Side-chain substitutions in a nanobody against an Oleiphilus transcriptional regulator

The starting design is a nanobody (VHH) of 117 residues, modelled against a transcriptional regulator from an unclassified Oleiphilus. The target sequence may be just one domain of that protein. Nothing here is measured: all structures and all effects on binding are model predictions.

Target: MSIEIPVYMMRRPETCRTLGKGRTAFYNDISKGLMTPGVAITSRTVAWPSDEVFAVMKARIAGKSEAELKELVQNLLERRELGEA

Starting design: QVQLQESGGGLVQPGGSLRLSCAASGSISIYASMGWYRQAPGKQREPVAISFPNGDTQYAEPVKGRFTISRDNAQNKVYLQMNSLKPEDTAVYYCWLYDYIFETESWGQGTQVTVSS

Modelled complex:
Amino acid sequence: MSIEIPVYMMRRPETCRTLGKGRTAFYNDISKGLMTPGVAITSRTVAWPSDEVFAVMKARIAGKSEAELKELVQNLLERRELGEA
Amino acid sequence: QVQLQESGGGLVQPGGSLRLSCAASGSISIYASMGWYRQAPGKQREPVAISFPNGDTQYAEPVKGRFTISRDNAQNKVYLQMNSLKPEDTAVYYCWLYDYIFETESWGQGTQVTVSS
């Protein structure tokens, strides 16, 4: 029987390492729509859902264009709004 | 392929302790969760404890404070220390691994834990 794959929350340093990005480049990607914004997990802490980080990483490994990455990010954000976590 | 080998199950009295071990072999990326699920007779398999790639852990509510998951990434092993065991913990315990890069899920054959009343 298949189980639902757990999503875990990745803090900024881990997310940056996974994406091969420095801090400034990572936040620039967010501002350009090439990465999803962080989700507040406390009043002072943001993190990224692991499935989103790996989706963007795999798309970059596959050589996706900026337009394709922006579309992926829009789809990921729409998934957040459907409320299924 | 990833193969998982559990050990450490057995019969124990209520209040006792057991330590489960699981060794993983095969092609495993650095982005893999490992953990333990259990299945009691007549029940669905349920999560017990999960160790995520970043070291975060998650426990099922009935085992919080009694069970501790730990992990040796260098040897690809995961452990479950089970303290203060109750008859309700009686189940087959399965080692589990999910690799986020390869998108593969792997299960061990299971090890029986019996807490006799």
């Amino acid at each position: 029987m298949s189980i639902e794959i757990p999503v875990y929350m990745m803090r900024r340093p881990e997310t940056c390492r996974t994406l091969g990005k420095g801090r400034t480049a990572f936040y620039n990607d967010i501002s350009k729509g090439l990465m999803t914004p962080g989700v507040a997990i406390t009043s002072r802490t943001v993190a990224w859902p692991s499935d989103e980080v790996f989706a963007v990483m795999k798309a970059r490994i596959a050589g996706k264009s900026e337009a394709e990455l922006k579309e992926l990010v829009q789809n990921l954000l729409e998934r957040r709004e459907l409320g299924e976590a | 392929q990833v193969q998982l080998q559990e050990s450490g199950g057995g019969l124990v009295q209520p209040g006792g302790s057991l330590r489960l071990s699981c060794a993983a072999s095969g092609s495993i990326s650095i982005y893999a969760s490992m953990g333990w699920y259990r299945q009691a007779p007549g029940k669905q398999r349920e999560p017990v404890a999960i160790s995520f790639p970043n070291g975060d852990t998650q426990y099922a509510e009935p085992v919080k404070g009694r069970f501790t998951i730990s992990r040796d990434n260098a040897q690809n092993k995961v452990y479950l220390q089970m303290n203060s065991l109750k008859p309700e913990d009686t189940a087959v315990y399965y080692c589990w691994l999910y690799d986020y890069i390869f998108e593969t899920e792997s299960w061990g054959q299971g090890t029986q834990v019996t807490v006799s009343s």

Residues are numbered sequentially along each chain, not by an antibody scheme. The nanobody sits over the target's N-terminal loop and the helical surface beside it. Framework residues Tyr37 and Trp107 rest on target Ile3, and CDR3 residue Tyr98 on target Ile5. Binder Ile50, Phe52 and Trp96 gather around target Pro6. In CDR2, Phe52, Pro53 and Asn54 lie against target Tyr8, and Asn54 also hydrogen-bonds to target Glu14.

In CDR3, Tyr100 touches target Tyr8 and Phe54 and hydrogen-bonds to the backbone of target Pro6, while its own backbone bonds to target Lys58. Binder Ile101 meets target Phe54 and Met57, and binder Glu103 forms a salt bridge with that same Lys58. In CDR1, Tyr31 lies against target Thr18 and Phe54 and hydrogen-bonds to the threonine. Each trial makes one substitution in the incumbent, the best design so far, and is compared with it.

Trial 1, Y31S in CDR1, ranks higher than the starting design. Serine keeps the contact with target Phe54 but gives up the tyrosine's packing and hydrogen bond at target Thr18. The backbone hydrogen bond from binder Tyr100 to target Lys58 also disappears. Lost contacts do not explain a gain, though a small polar side chain may let the loop settle more comfortably than a bulky ring does. Ser31 is carried forward.

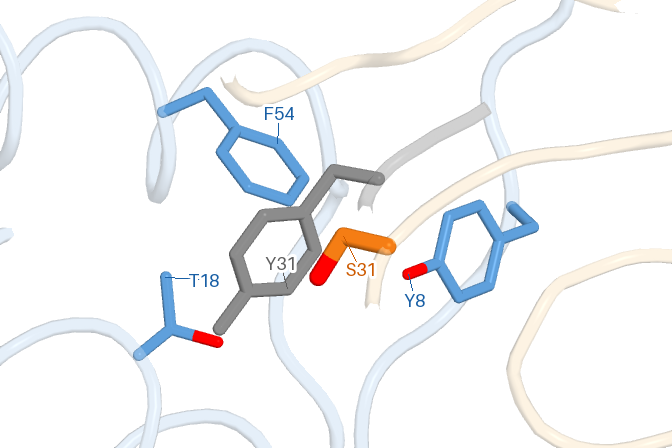
Y31S near target Tyr8, Thr18 and Phe54, with the old side chain in gray, the new one in orange and target residues in blue. Only one of the repeated predictions is pictured each time, with dashes for its possible hydrogen bonds; only those that persist from model to model count as bonds in the text.

Trial 2 makes I101L in CDR3, which underperforms in silico. In the incumbent, Ile101 only grazes target Phe54 and Met57. Leucine settles against Met57 and no longer reaches Phe54. The two isomers are similarly hydrophobic, so the difference probably lies in shape: isoleucine branches next to the backbone and may hold this loop in a more suitable position. Ile101 stays.

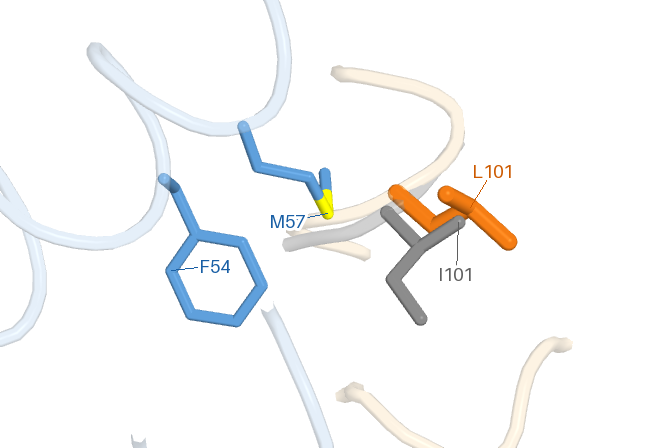
I101L beside target Phe54 and Met57.

Trial 3, S31V, is far inferior by the score. Binder Ser31 touches target Phe54, whereas the valine variant yields no reliable docked structure from which to read contacts. A hydrophobic group might seem a natural partner for phenylalanine, but valine's branching or the loss of the hydroxyl may unsettle CDR1.

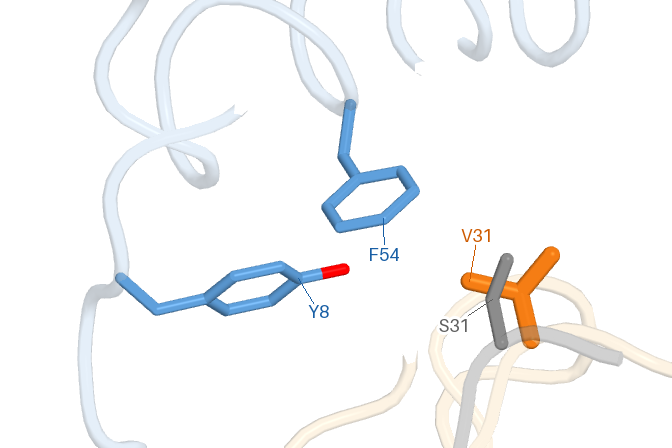
S31V with target Tyr8 and Phe54.

In trial 4, F52R in CDR2 ranks far lower. The binder's phenylalanine lies against target Pro6 and Tyr8, and with arginine the model cannot place the nanobody with confidence. A flat aromatic face suits both proline and tyrosine rings. A flexible, charged side chain is probably costly to bury in the same spot.

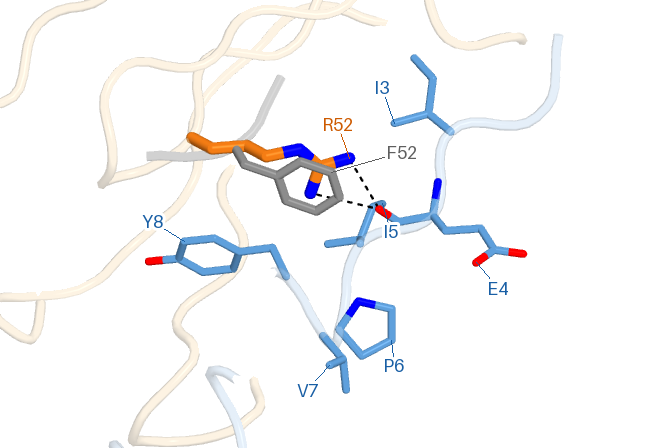
F52R along the target stretch from Ile3 to Tyr8, including Pro6.

Trial 5 tests S31G, and it underperforms heavily in silico. No dependable arrangement of the complex emerges to compare with serine's contact on target Phe54. Glycine removes the side chain and frees the backbone, which may leave CDR1 too loose. Smallness alone evidently does not account for serine's advantage.

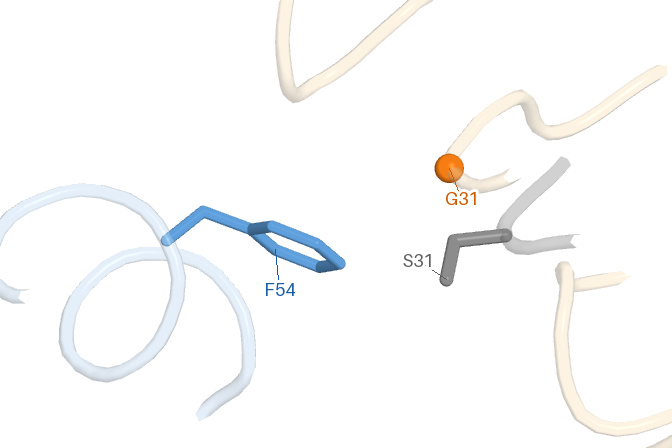
S31G next to target Phe54.

Trial 6, E105Q in CDR3, outperforms the incumbent in silico. The glutamate only brushes target Ile3, while glutamine hydrogen-bonds to the backbone of target Met1. The substitution keeps the side chain's length, removes its charge and supplies an amide that can donate a hydrogen bond. Either the new bond or a neutral group beside these nonpolar residues could account for the gain. Gln105 joins Ser31 in the incumbent.

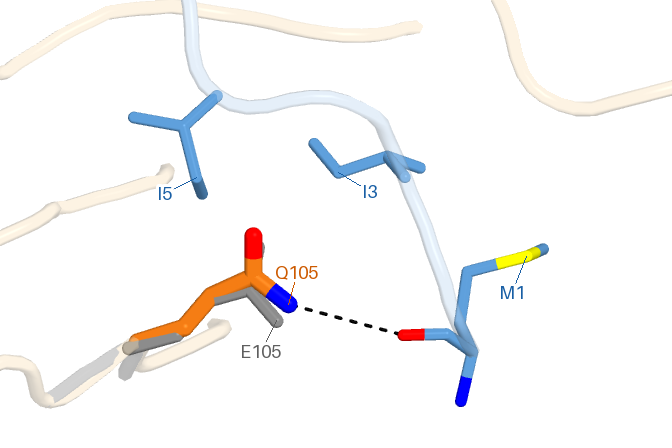
E105Q near target Met1, Ile3 and Ile5.

Trial 7 brings F102L, also in CDR3, and the design ranks lower. Neither side chain keeps a lasting contact with the target, so the interface offers no direct explanation. The ring may help support the loop from within the nanobody, and Phe102 is retained.

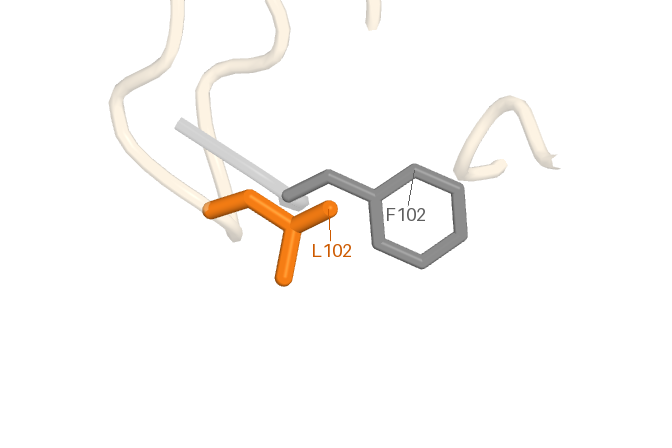
F102L, with no target residue close enough to be drawn.

Trial 8 repeats I101L, now with Gln105 present, and the result is far inferior by the score. Leucine again exchanges a glancing contact with target Phe54 for packing against target Met57. This time binder Asn54 also loses a hydrogen bond that it makes in the incumbent to the backbone of target Met9. Since that bond belongs to CDR2, the loss suggests that a small change in CDR3 can shift how the whole nanobody sits.

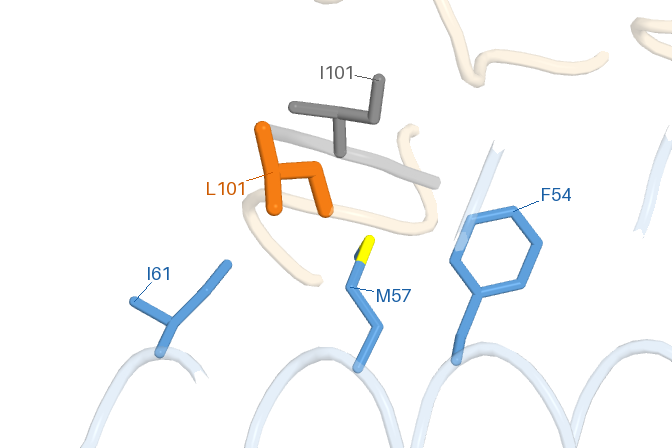
I101L with target Phe54, Met57 and Ile61.

Trial 9, N54M in CDR2, ranks much lower. Binder Asn54 rests on target Tyr8 and hydrogen-bonds to both target Glu14 and the Met9 backbone. Methionine only leans on Glu14. Its thioether cannot stand in for the amide, which probably leaves those polar target groups without a good partner.

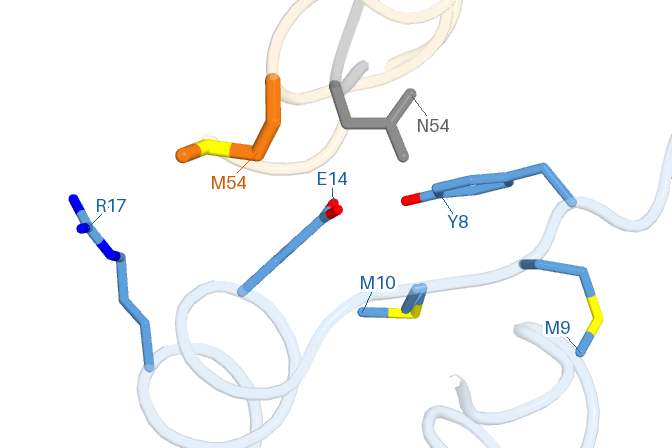
N54M among target Tyr8, Met9, Glu14 and Arg17.

With Y100I in CDR3, trial 10 underperforms by a wide margin in silico. In the incumbent, Tyr100 reaches target Ile5, Tyr8 and Phe54 and hydrogen-bonds to the Pro6 backbone, linking the target's loop to its helical surface. The isoleucine variant has no trustworthy placement. It keeps hydrophobic character but lacks the ring's reach and the hydroxyl, and either loss could matter.

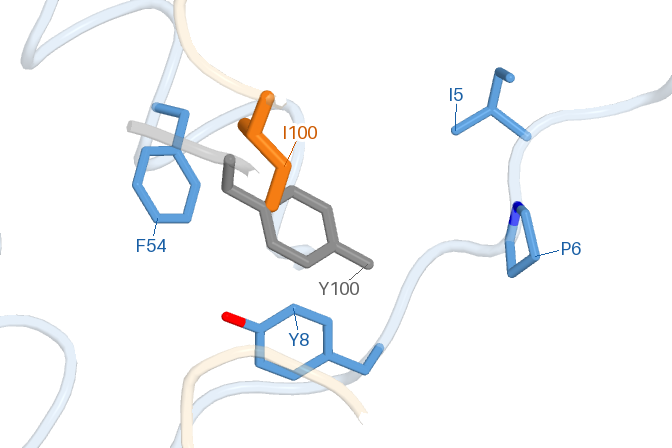
Y100I among target Ile5, Pro6, Tyr8 and Phe54.

Trial 11, P53E in CDR2, is much inferior by the score. The binder's proline sits against target Tyr8, and with glutamate the prediction settles on no convincing complex. The substitution releases a backbone constraint and brings negative charge near target Glu14, both plausible reasons for the drop.

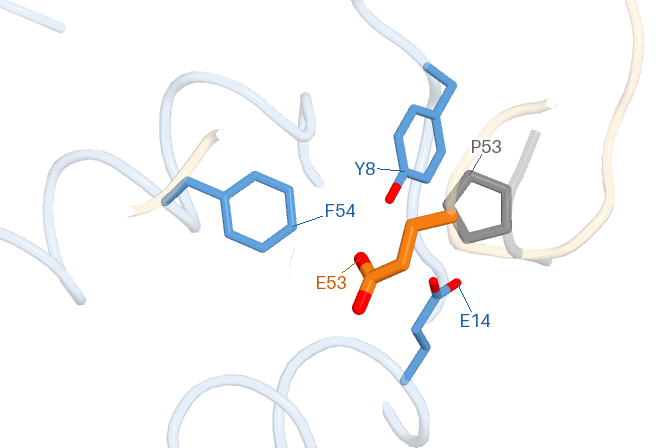
P53E near target Tyr8, Glu14 and Phe54.

In trial 12, N54R ranks far lower. Arginine might in principle pair with target Glu14, but the model finds no credible docking to replace asparagine's hydrogen bonds and its contact with target Tyr8. Taken with methionine, this suggests that the site needs a short polar side chain and accommodates long ones poorly. Nearby target Arg17 could also disfavor a positive charge.

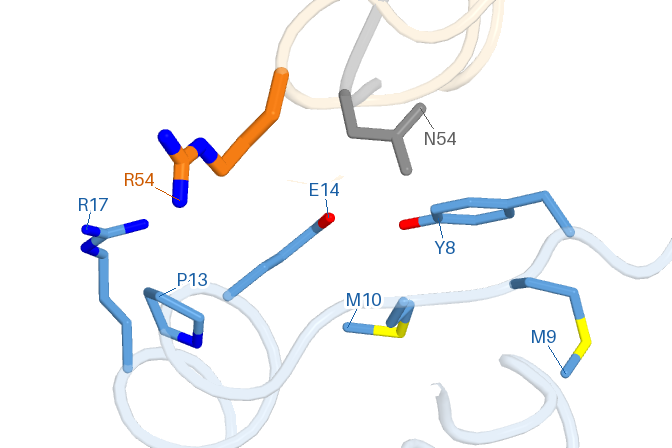
N54R with target Tyr8, Met9, Glu14 and Arg17.

Trial 13 tries P53V, which underperforms sharply in silico. Valine lies against target Tyr8 just as proline does, so the contacts do not explain the drop. Because a neutral and an acidic replacement both fare badly, the likelier common cause is the loss of proline's rigid ring, which may shape the turn for binder Phe52 and Asn54.

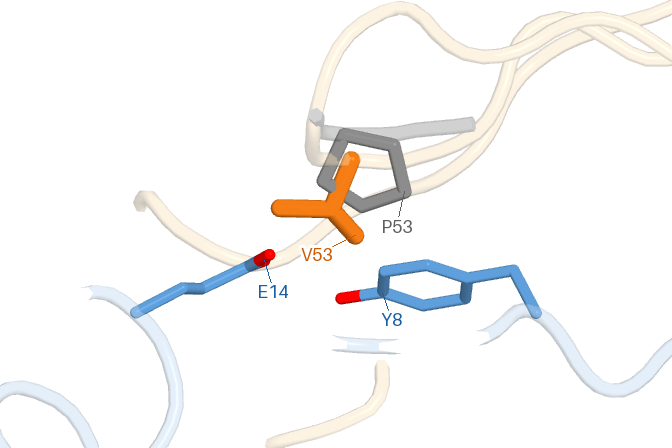
P53V beside target Tyr8 and Glu14.

Trial 14, D56E in CDR2, is inferior by the score. Both acids make only marginal contact with target Met9, leaving the result unexplained at the interface. The shorter aspartate may fit the CDR2 turn better, as it often does in tight loops.

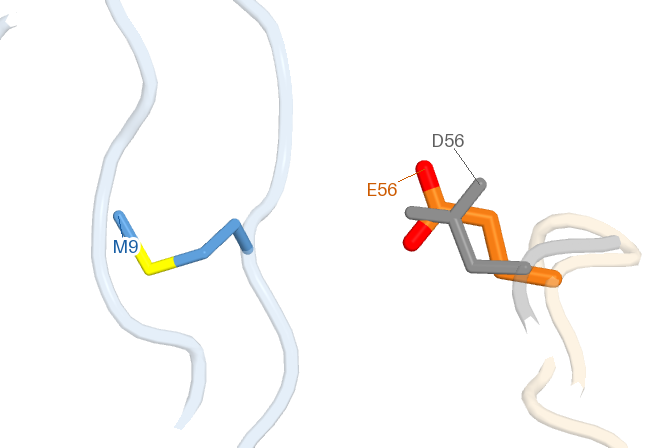
D56E next to target Met9.

Trial 15 places D56W at the same position and ranks far lower. Tryptophan lies against target Tyr8 and Met9, where aspartate scarcely reaches the methionine, yet the added contact brings no net benefit. As with glutamate, a larger side chain may disturb the turn. Asp56 remains.

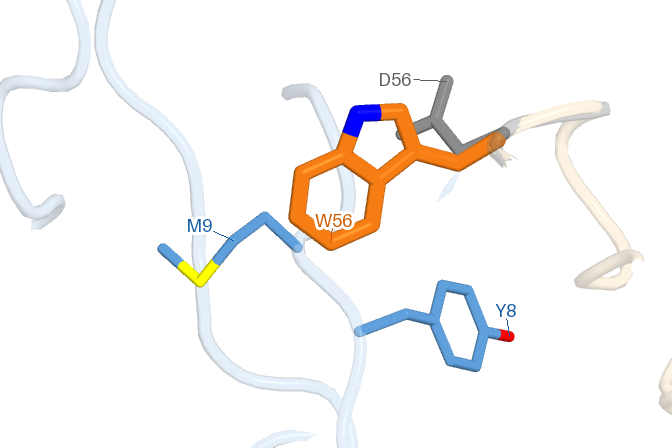
D56W with target Tyr8 and Met9.

Trial 16, S33A in CDR1, is superior by the score. Neither serine nor alanine holds a consistent contact with the target, so any effect is presumably indirect. Dropping the hydroxyl may improve packing within the nanobody beneath its binding loops. Ala33 is carried forward with Ser31 and Gln105.

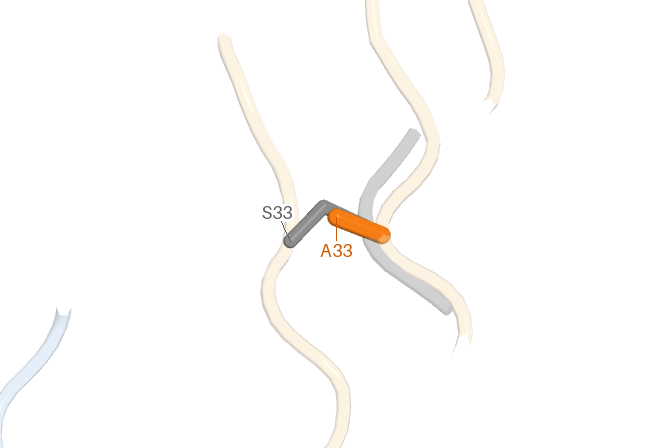
S33A, with no target residue near enough to be shown.

In trial 17, F52L underperforms greatly in silico. Leucine still touches target Pro6 and Tyr8, but neighboring binder Asn54 loses its hydrogen bond to target Glu14. Together with the arginine result, this suggests that hydrophobicity is not sufficient here. The size and flatness of phenylalanine may keep CDR2 aligned with its partners.

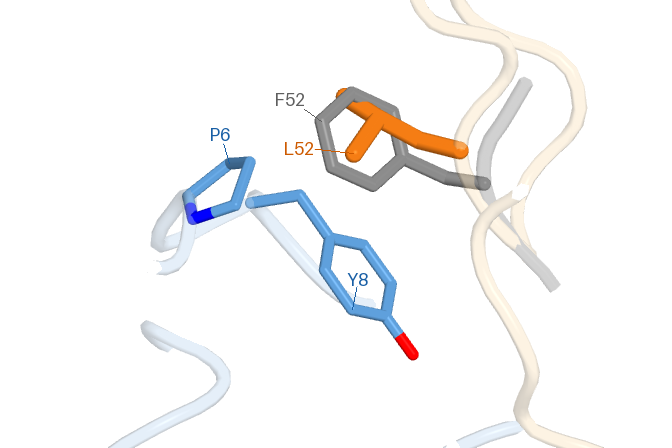
F52L against target Pro6 and Tyr8.

Trial 18, S31Y, restores the starting residue and ranks far lower than the incumbent. Tyrosine keeps the contact with target Phe54 and regains packing against target Thr18, though without the original hydrogen bond. The extra contact does not explain the drop, but the direction agrees with trial 1, now with Gln105 and Ala33 present. Ser31 stays.

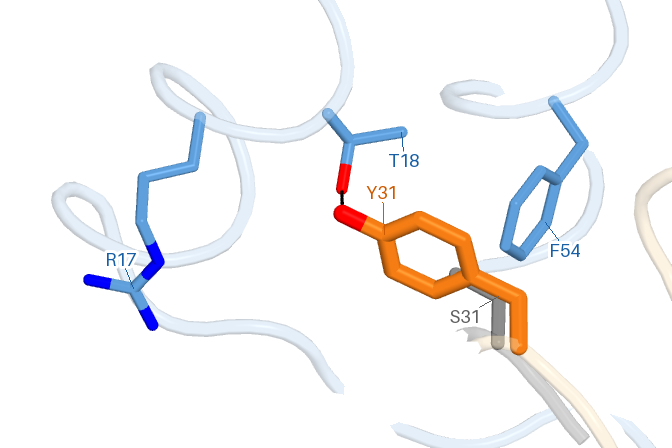
S31Y near target Arg17, Thr18 and Phe54.

The best design overall comes from trial 16 and carries Y31S, E105Q and S33A. It ranks far higher than the starting design, and its predicted interface is moderately confident. In this model framework Arg45 touches target Met1, while the Gln105 hydrogen bond seen in trial 6 is not among the contacts. That bond is therefore an uncertain explanation for glutamine's benefit.

Final design: QVQLQESGGGLVQPGGSLRLSCAASGSISISAAMGWYRQAPGKQREPVAISFPNGDTQYAEPVKGRFTISRDNAQNKVYLQMNSLKPEDTAVYYCWLYDYIFETQSWGQGTQVTVSS

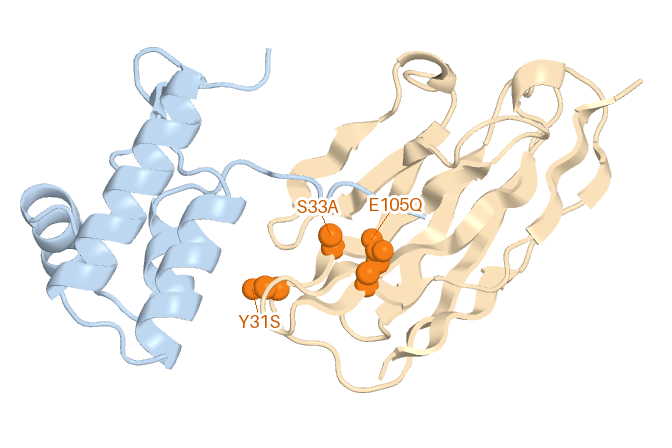
The whole final complex, with the target in pale blue, the binder in pale orange and the side chains that differ from the start as orange spheres.

For this target, the predictions favor an aromatic core around Pro6, Tyr8 and Phe54, with precisely placed polar groups beside it. On the binder, that means a flat ring at Phe52, a ring with a hydroxyl at Tyr100, a rigid Pro53, and a short amide at Asn54 facing target Glu14 and the Met9 backbone. Binder Tyr37, Ile50, Trp96, Tyr98 and Trp107 cover target Ile3, Ile5 and Pro6, and binder Glu103 pairs with target Lys58, although no trial varies these positions.

Around that core, the predictions prefer small, polar serine at binder position 31, alanine at 33 and neutral glutamine at 105, with Asp56, Ile101 and Phe102 left in place. They disfavor new charges at 52 through 54, longer side chains at 54 and 56, and aliphatic replacements for the aromatic rings. Extra contact alone is a poor guide: tyrosine at 31 and tryptophan at 56 both touch more of the target, and both are predicted to make worse designs.